Editing a nanobody against TusB

The target is TusB from Pasteurellaceae, a subunit of a sulfur transfer complex. The binder is a 115-residue nanobody, numbered sequentially along its chain rather than by an antibody scheme.

Target sequence: MLYTFSQAVYDKNELNRYFQYMNEDDAVVLWQDGVLLAIKETDLLAESKAPIYVLDTDVQARGLVDLINDNWLISSDDLTELTNEVTPQFAL

Starting nanobody: QVQLVESGGGLVQAGGSLRLSCAASGFPEIPNVVYWYRQAPGKEREWVAAIASKRDGTEYADSVKGRFTISRDNAKNTVYLQMNSLKPEDTAVYYCYVNRGGQYWGQGTQVTVSA

Folding the sequences together gives this model.
Amino acid sequence: MLYTFSQAVYDKNELNRYFQYMNEDDAVVLWQDGVLLAIKETDLLAESKAPIYVLDTDVQARGLVDLINDNWLISSDDLTELTNEVTPQFAL
Amino acid sequence: QVQLVESGGGLVQAGGSLRLSCAASGFPEIPNVVYWYRQAPGKEREWVAAIASKRDGTEYADSVKGRFTISRDNAKNTVYLQMNSLKPEDTAVYYCYVNRGGQYWGQGTQVTVSA
Repeated sequence: MLYTFSQAVYDKNELNRYFQYMNEDDAVVLWQDGVLLAIKETDLLAESKAPIYVLDTDVQARGLVDLINDNWLISSDDLTELTNEVTPQFAL
Repeated sequence: QVQLVESGGGLVQAGGSLRLSCAASGFPEIPNVVYWYRQAPGKEREWVAAIASKRDGTEYADSVKGRFTISRDNAKNTVYLQMNSLKPEDTAVYYCYVNRGGQYWGQGTQVTVSA
């Protein structure tokens, strides 16, 4: 399942439940305002079983490049490929 | 061994100020990003502020924006959190955090803000 996070703020109990439910066959995308989770929830993301991806254009648009782990950054083309490879999508 | 040591916590009246320090040791260089978190009794840990080593990039939680200032002294391998206009809601244990080759937490420093 592809979990896509578009908001800067989520209920912490729901967020913890999603990450507990995930496994290594899932994937996480942070995009739009969801890129702020890469700063605000760094400890949770560091323990994720699923790989973490953050859309580079949304990071750049918010001036956050220096604060986000380069290893997580993906391009728009990478995101398109990811949405084809990891299904279904759960938009959050 | 990698260590993060917080200091500067204490008891202060509302409207007062404190400066927290996070001294990092055992890293060959200061970490790329240093975070402050806090945890109040009975609440989940929450992010407060972050500072990058490059260009002094900073971000703050909305609840502290305009009152708290994060800074760093690379020569001392130390990050600071200047806390002004403190409120009782700021009462918590404050932790510094680094994720570089693993997760590293400090022991925490208690901040208590009385009415």

The site is mostly helical. It includes the target's I39 to E47, a stretch mixing nonpolar and charged side chains, and a neighboring patch around L64, D66 and L67. All structures and outcomes here are model predictions, and none has been checked by experiment. The starting nanobody is the first running best.

The first design is Y35→D + Y97→L. In the binder's CDR1, Y35 touches target I39 and hydrogen-bonds to T42, while Y97 in CDR3 lies against target T42 and D43. Looking at this pair, the predicted binding verdict is strongly unfavorable. No reliable pose emerges. Losing both rings probably strips the cover from T42, but the two effects cannot be separated here.

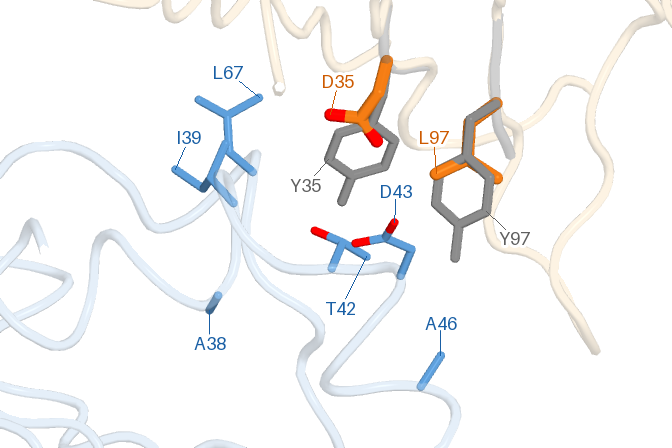
Y35→D + Y97→L laid onto the earlier pose near target I39, T42 and D43, with old side chains gray, new ones orange and target residues blue. In every panel, a dashed line is a polar contact in that particular model; the text counts only contacts that most of the models share.

N99→F changes a CDR3 residue that only grazes target T42 and A46. Given this edit, the variant is expected to far surpass the running best in binding. F99 rests against both residues and reaches target W72, so the ring likely fills a largely nonpolar patch that asparagine leaves open. This becomes the running best.

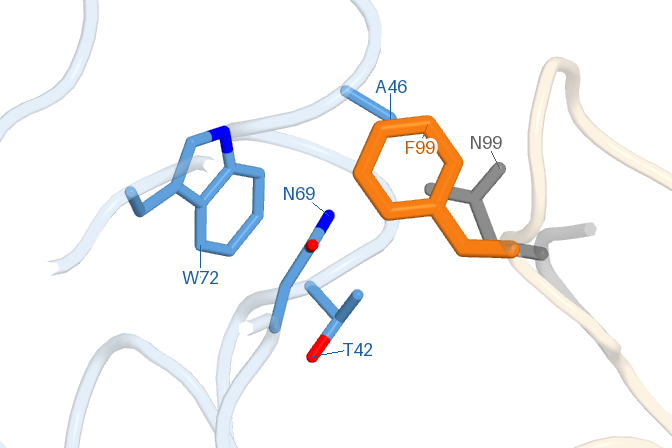
N99→F with target T42, A46 and W72.

F99→W enlarges the ring that meets target T42, A46 and W72. After this edit, the predicted affinity is lower. W99 keeps A46 and W72 but loses T42. Elsewhere, binder R55 gains contact with target D66 and binder A52 loses target L67. The larger ring may sit differently and nudge the whole interface. F99 stays.

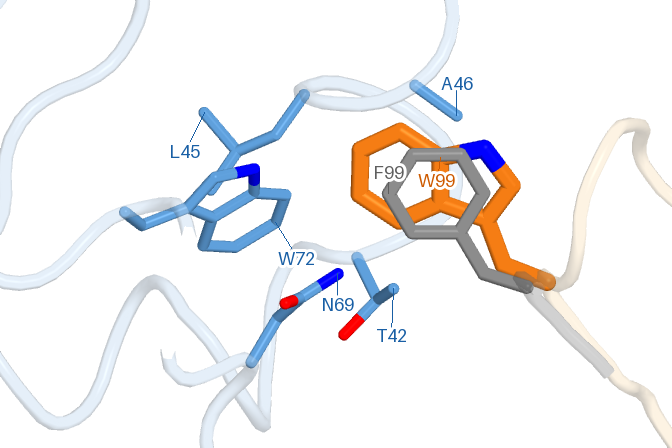
F99→W with target T42, A46 and W72.

Y35→Q + F99→G replaces the tyrosine touching target I39 and T42 and the phenylalanine touching T42, A46 and W72. The pair, when placed in the running best, shifts predicted binding very unfavorably. The model cannot settle on a complex. Glycine has no side chain and glutamine no flat ring, so either edit could leave a gap.

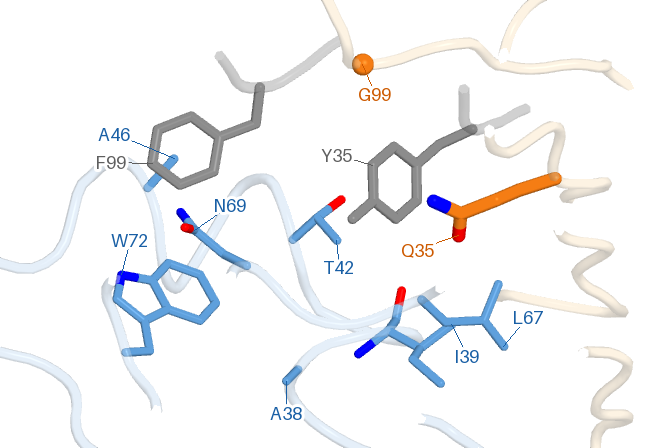
Y35→Q + F99→G with target I39, T42, A46 and W72.

Q103→W alters a CDR3 glutamine that contacts target A46 and hydrogen-bonds to E47. Looking at this edit, the computed binding verdict is strongly unfavorable. With no dependable pose, the new contacts are unknown. A rigid indole probably cannot stand in for a slim, flexible amide beside the acid.

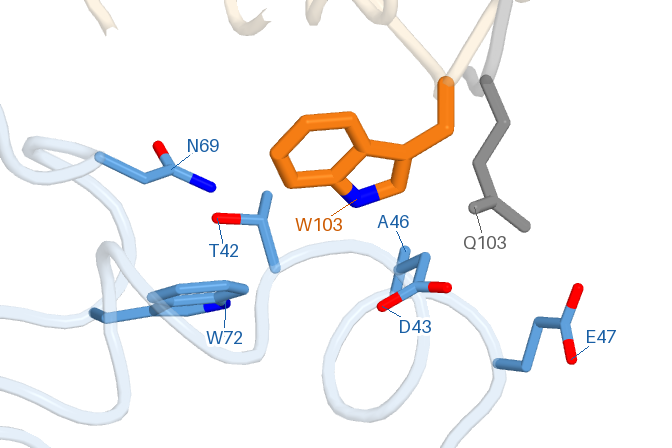
Q103→W with target D43, A46 and E47.

Y97→L, now alone, replaces the ring lying against target T42 and D43. Given this edit, the variant is expected to fall far short of the running best in binding. Its placement on the target is uncertain. Leucine is hydrophobic but shorter and branched, which suggests that this spot needs the reach and flat face of a ring.

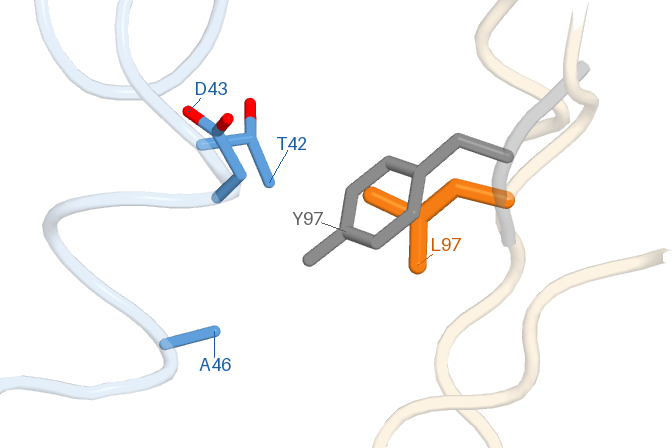
Y97→L with target T42, D43 and A46.

N32→S + Y97→F combines a CDR1 position that has no lasting target contact with the tyrosine over target T42 and D43. After these edits, the predicted affinity is about the same. S32 stays clear of the target and F97 keeps both contacts, consistent with the ring doing much of the work. Neither edit is kept.

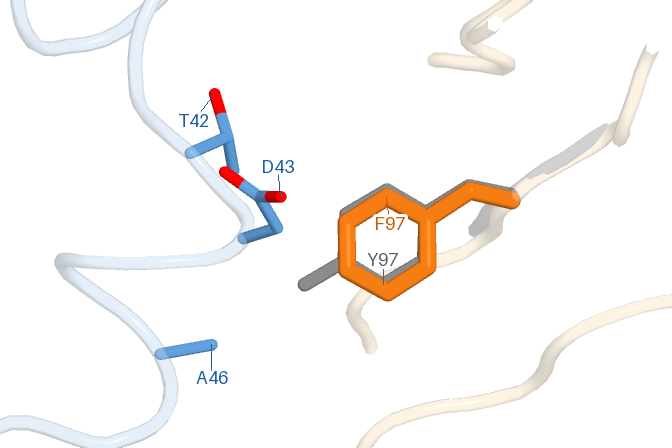
Y97→F, from N32→S + Y97→F, with target T42 and D43.

Y97→F alone removes just the hydroxyl from the residue touching target T42 and D43. This edit, when placed in the running best, shifts modelled binding unfavorably. F97 retains both contacts, though binder A52 loses target L67. The hydroxyl may help modestly and S32 may have offset its absence in the previous design, but the contacts do not show how. Y97 stays.

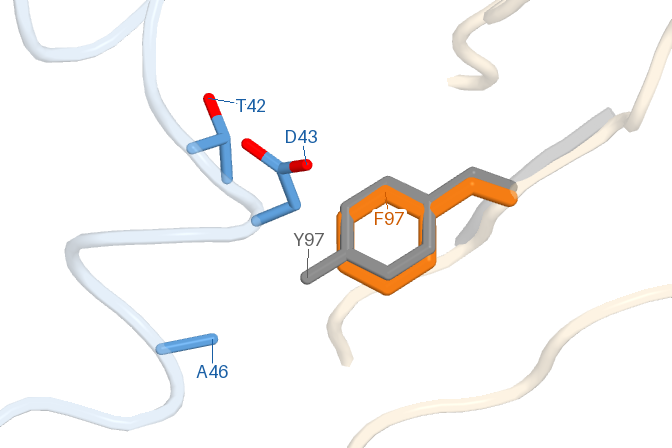
Y97→F with target T42, D43 and A46.

K54→T + Q103→Y changes a CDR2 lysine that brushes target D66 and the glutamine that meets target A46 and E47. Looking at this pair, the predicted binding verdict is strongly unfavorable. No convincing complex forms in the model. The result resembles that of tryptophan at 103, although losing a positive charge near D66 could also contribute.

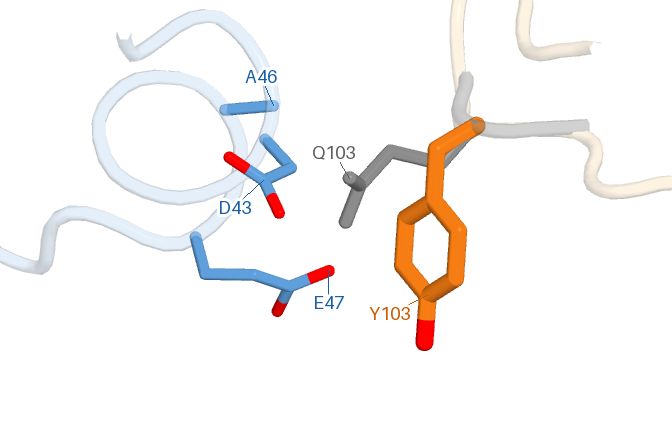
Q103→Y, from K54→T + Q103→Y, with target D43, A46 and E47.

Q103→I puts a smaller, nonpolar side chain in place of the amide bonded to target E47 and touching A46. Given this edit, the variant is expected to bind far less well than the running best. The pose is again unresolved. Isoleucine's side chain cannot donate a hydrogen bond, so the position likely needs suitable polar chemistry as well as limited bulk.

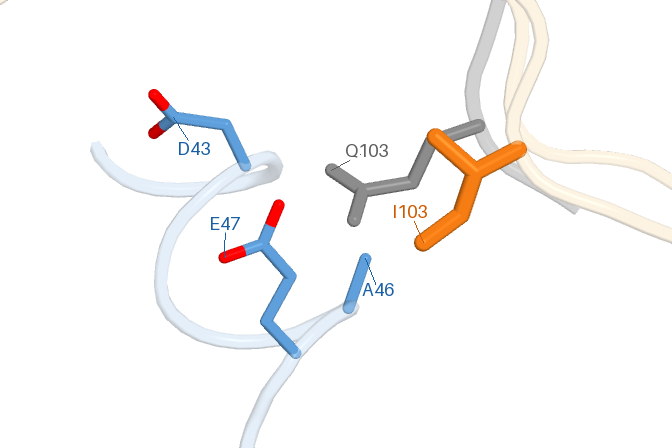
Q103→I with target D43, A46 and E47.

G57→T adds a side chain in CDR2, where glycine hardly reaches target L67. After this edit, the predicted affinity is higher. T57 hydrogen-bonds to target D66 and nestles against L67. Threonine carries both a hydroxyl and a methyl group, which plausibly suits an acid next to a leucine. This becomes the running best.

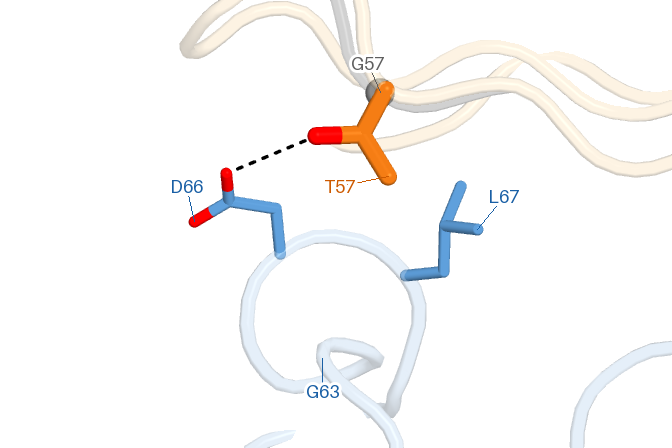
G57→T with target G63, D66 and L67.

E59→F replaces a CDR2 glutamate lying against target L64 and L67. The edit, when placed in the running best, leaves predicted binding about where it was. F59 contacts target L36 and I39 instead, and binder K54 gains contact with target D66. The ring seems to trade one nonpolar patch for another with no net benefit. E59 stays.

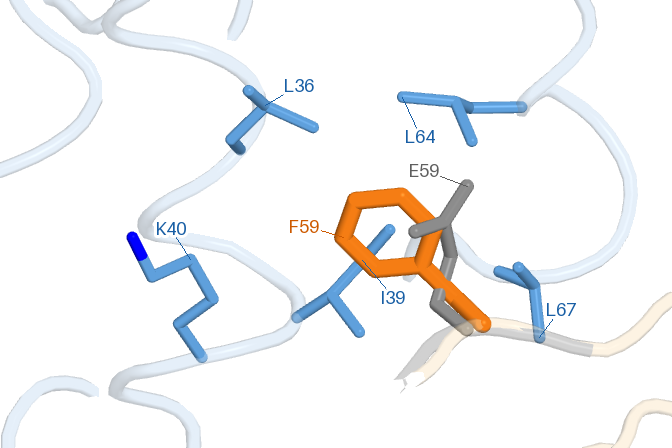
E59→F with target L36, I39, L64 and L67.

F99→V shortens the side chain that spans target T42, A46 and W72. Looking at this edit, the computed binding verdict is strongly unfavorable. V99 only skims target T42, A46 and N69, and no longer reaches W72. Hydrophobicity alone appears insufficient without the length to cover the patch.

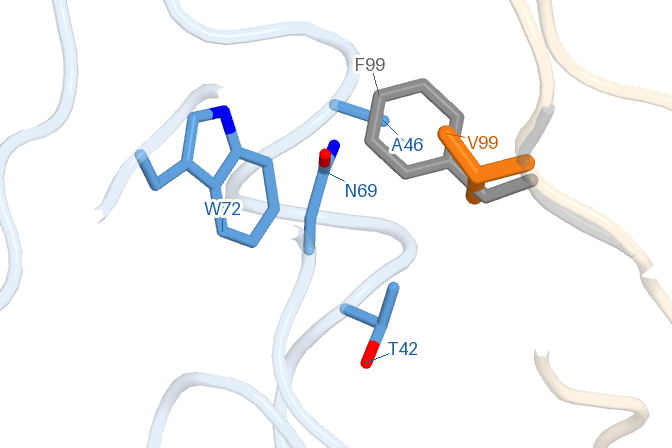
F99→V with target T42, A46, N69 and W72.

R55→K + Q103→F changes a CDR2 arginine that forms a salt bridge with target D66, along with the glutamine that touches target A46 and hydrogen-bonds to E47. Given this pair, the variant is expected to fall far short of the running best in binding. The model offers no trustworthy pose. Lysine keeps the charge while phenylalanine removes the amide, so position 103 is the likelier cause, though R55→K is never tested alone.

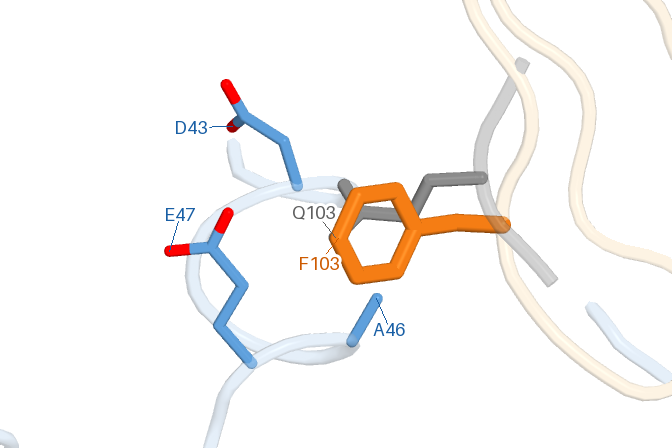
Q103→F, from R55→K + Q103→F, with target D43, A46 and E47.

S53→L + F99→Y pairs a CDR2 serine that makes no regular target contact with the ring against target T42, A46 and W72. After these edits, the predicted affinity is higher. Y99 keeps the same partners, L53 stays off the target, and binder E44 loses its hydrogen bond to target N16. The contacts do not explain the gain, and neither edit can be credited alone. Both pass into the new running best.

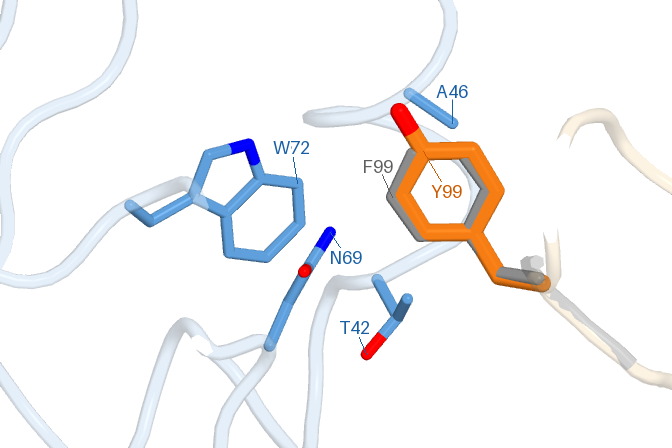
F99→Y, from S53→L + F99→Y, with target T42, A46 and W72.

V33→F enlarges a CDR1 residue that sits against target L67. This edit, when placed in the running best, shifts predicted binding very unfavorably. No clear binding arrangement remains. Binder A52, T57 and E59 also surround L67, so there is probably too little room for a ring.

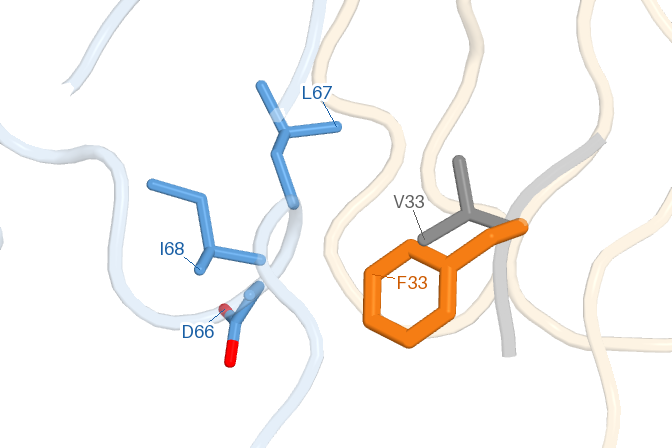
V33→F with target D66, L67 and I68.

Y35→D, by itself, replaces the tyrosine that touches and hydrogen-bonds to target T42. Looking at this edit, the predicted binding verdict is strongly unfavorable. The nanobody cannot be placed with confidence. Aspartate likely falls short of T42 and brings negative charge toward an already acidic surface. Y35 stays.

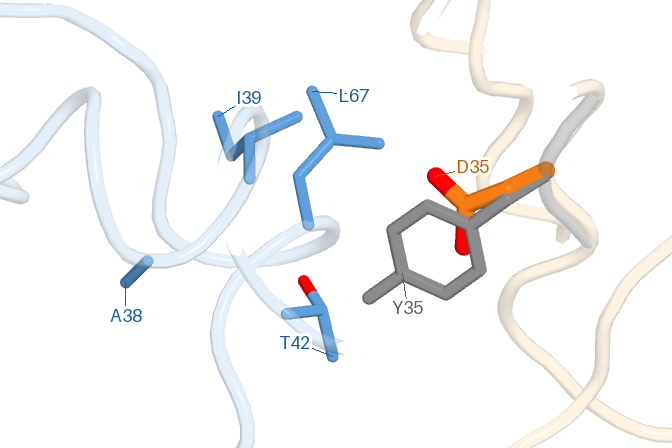
Y35→D laid onto the earlier pose with target A38, I39, T42 and L67.

The overall best design carries S53→L + G57→T + N99→Y. It is predicted to bind far better than the starting nanobody, and its modelled interface is confident.

Final nanobody: QVQLVESGGGLVQAGGSLRLSCAASGFPEIPNVVYWYRQAPGKEREWVAAIALKRDTTEYADSVKGRFTISRDNAKNTVYLQMNSLKPEDTAVYYCYVYRGGQYWGQGTQVTVSA

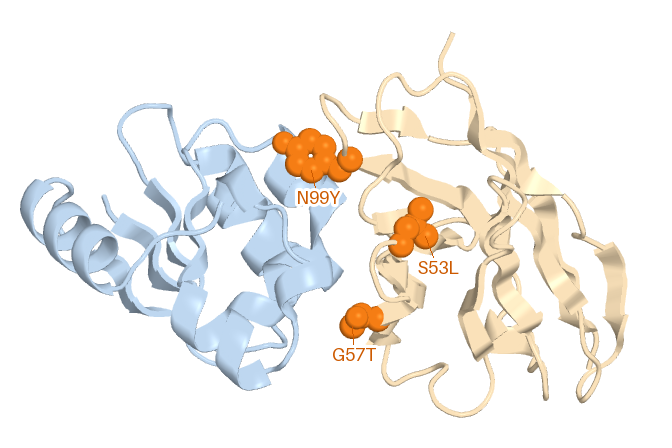
The whole final complex, with the target pale blue, the binder pale orange and side chains that differ from the start as orange spheres.

The predictions favor a binder that gathers aromatic rings around target T42. Binder positions 35 and 97 do best as tyrosine, with phenylalanine at 97 a near substitute. Position 99 favors phenylalanine or tyrosine, which span target T42, A46 and W72; asparagine and valine appear too short, and tryptophan fits less well.

The target's acids favor polar partners. Binder Q103 hydrogen-bonds to E47, T57 hydrogen-bonds to D66, and R55 forms a salt bridge there. In the binder's framework, Y37, R45 and W105 meet target D43, and W47 covers target I39 and K40, although these positions are never edited. Around target L67, the models favor compact side chains such as binder V33 and T57, while position 59 accepts either glutamate or phenylalanine.

The predictions argue against removing the rings at binder positions 35, 97 and 99, crowding position 33, or replacing Q103 with an aromatic or nonpolar residue.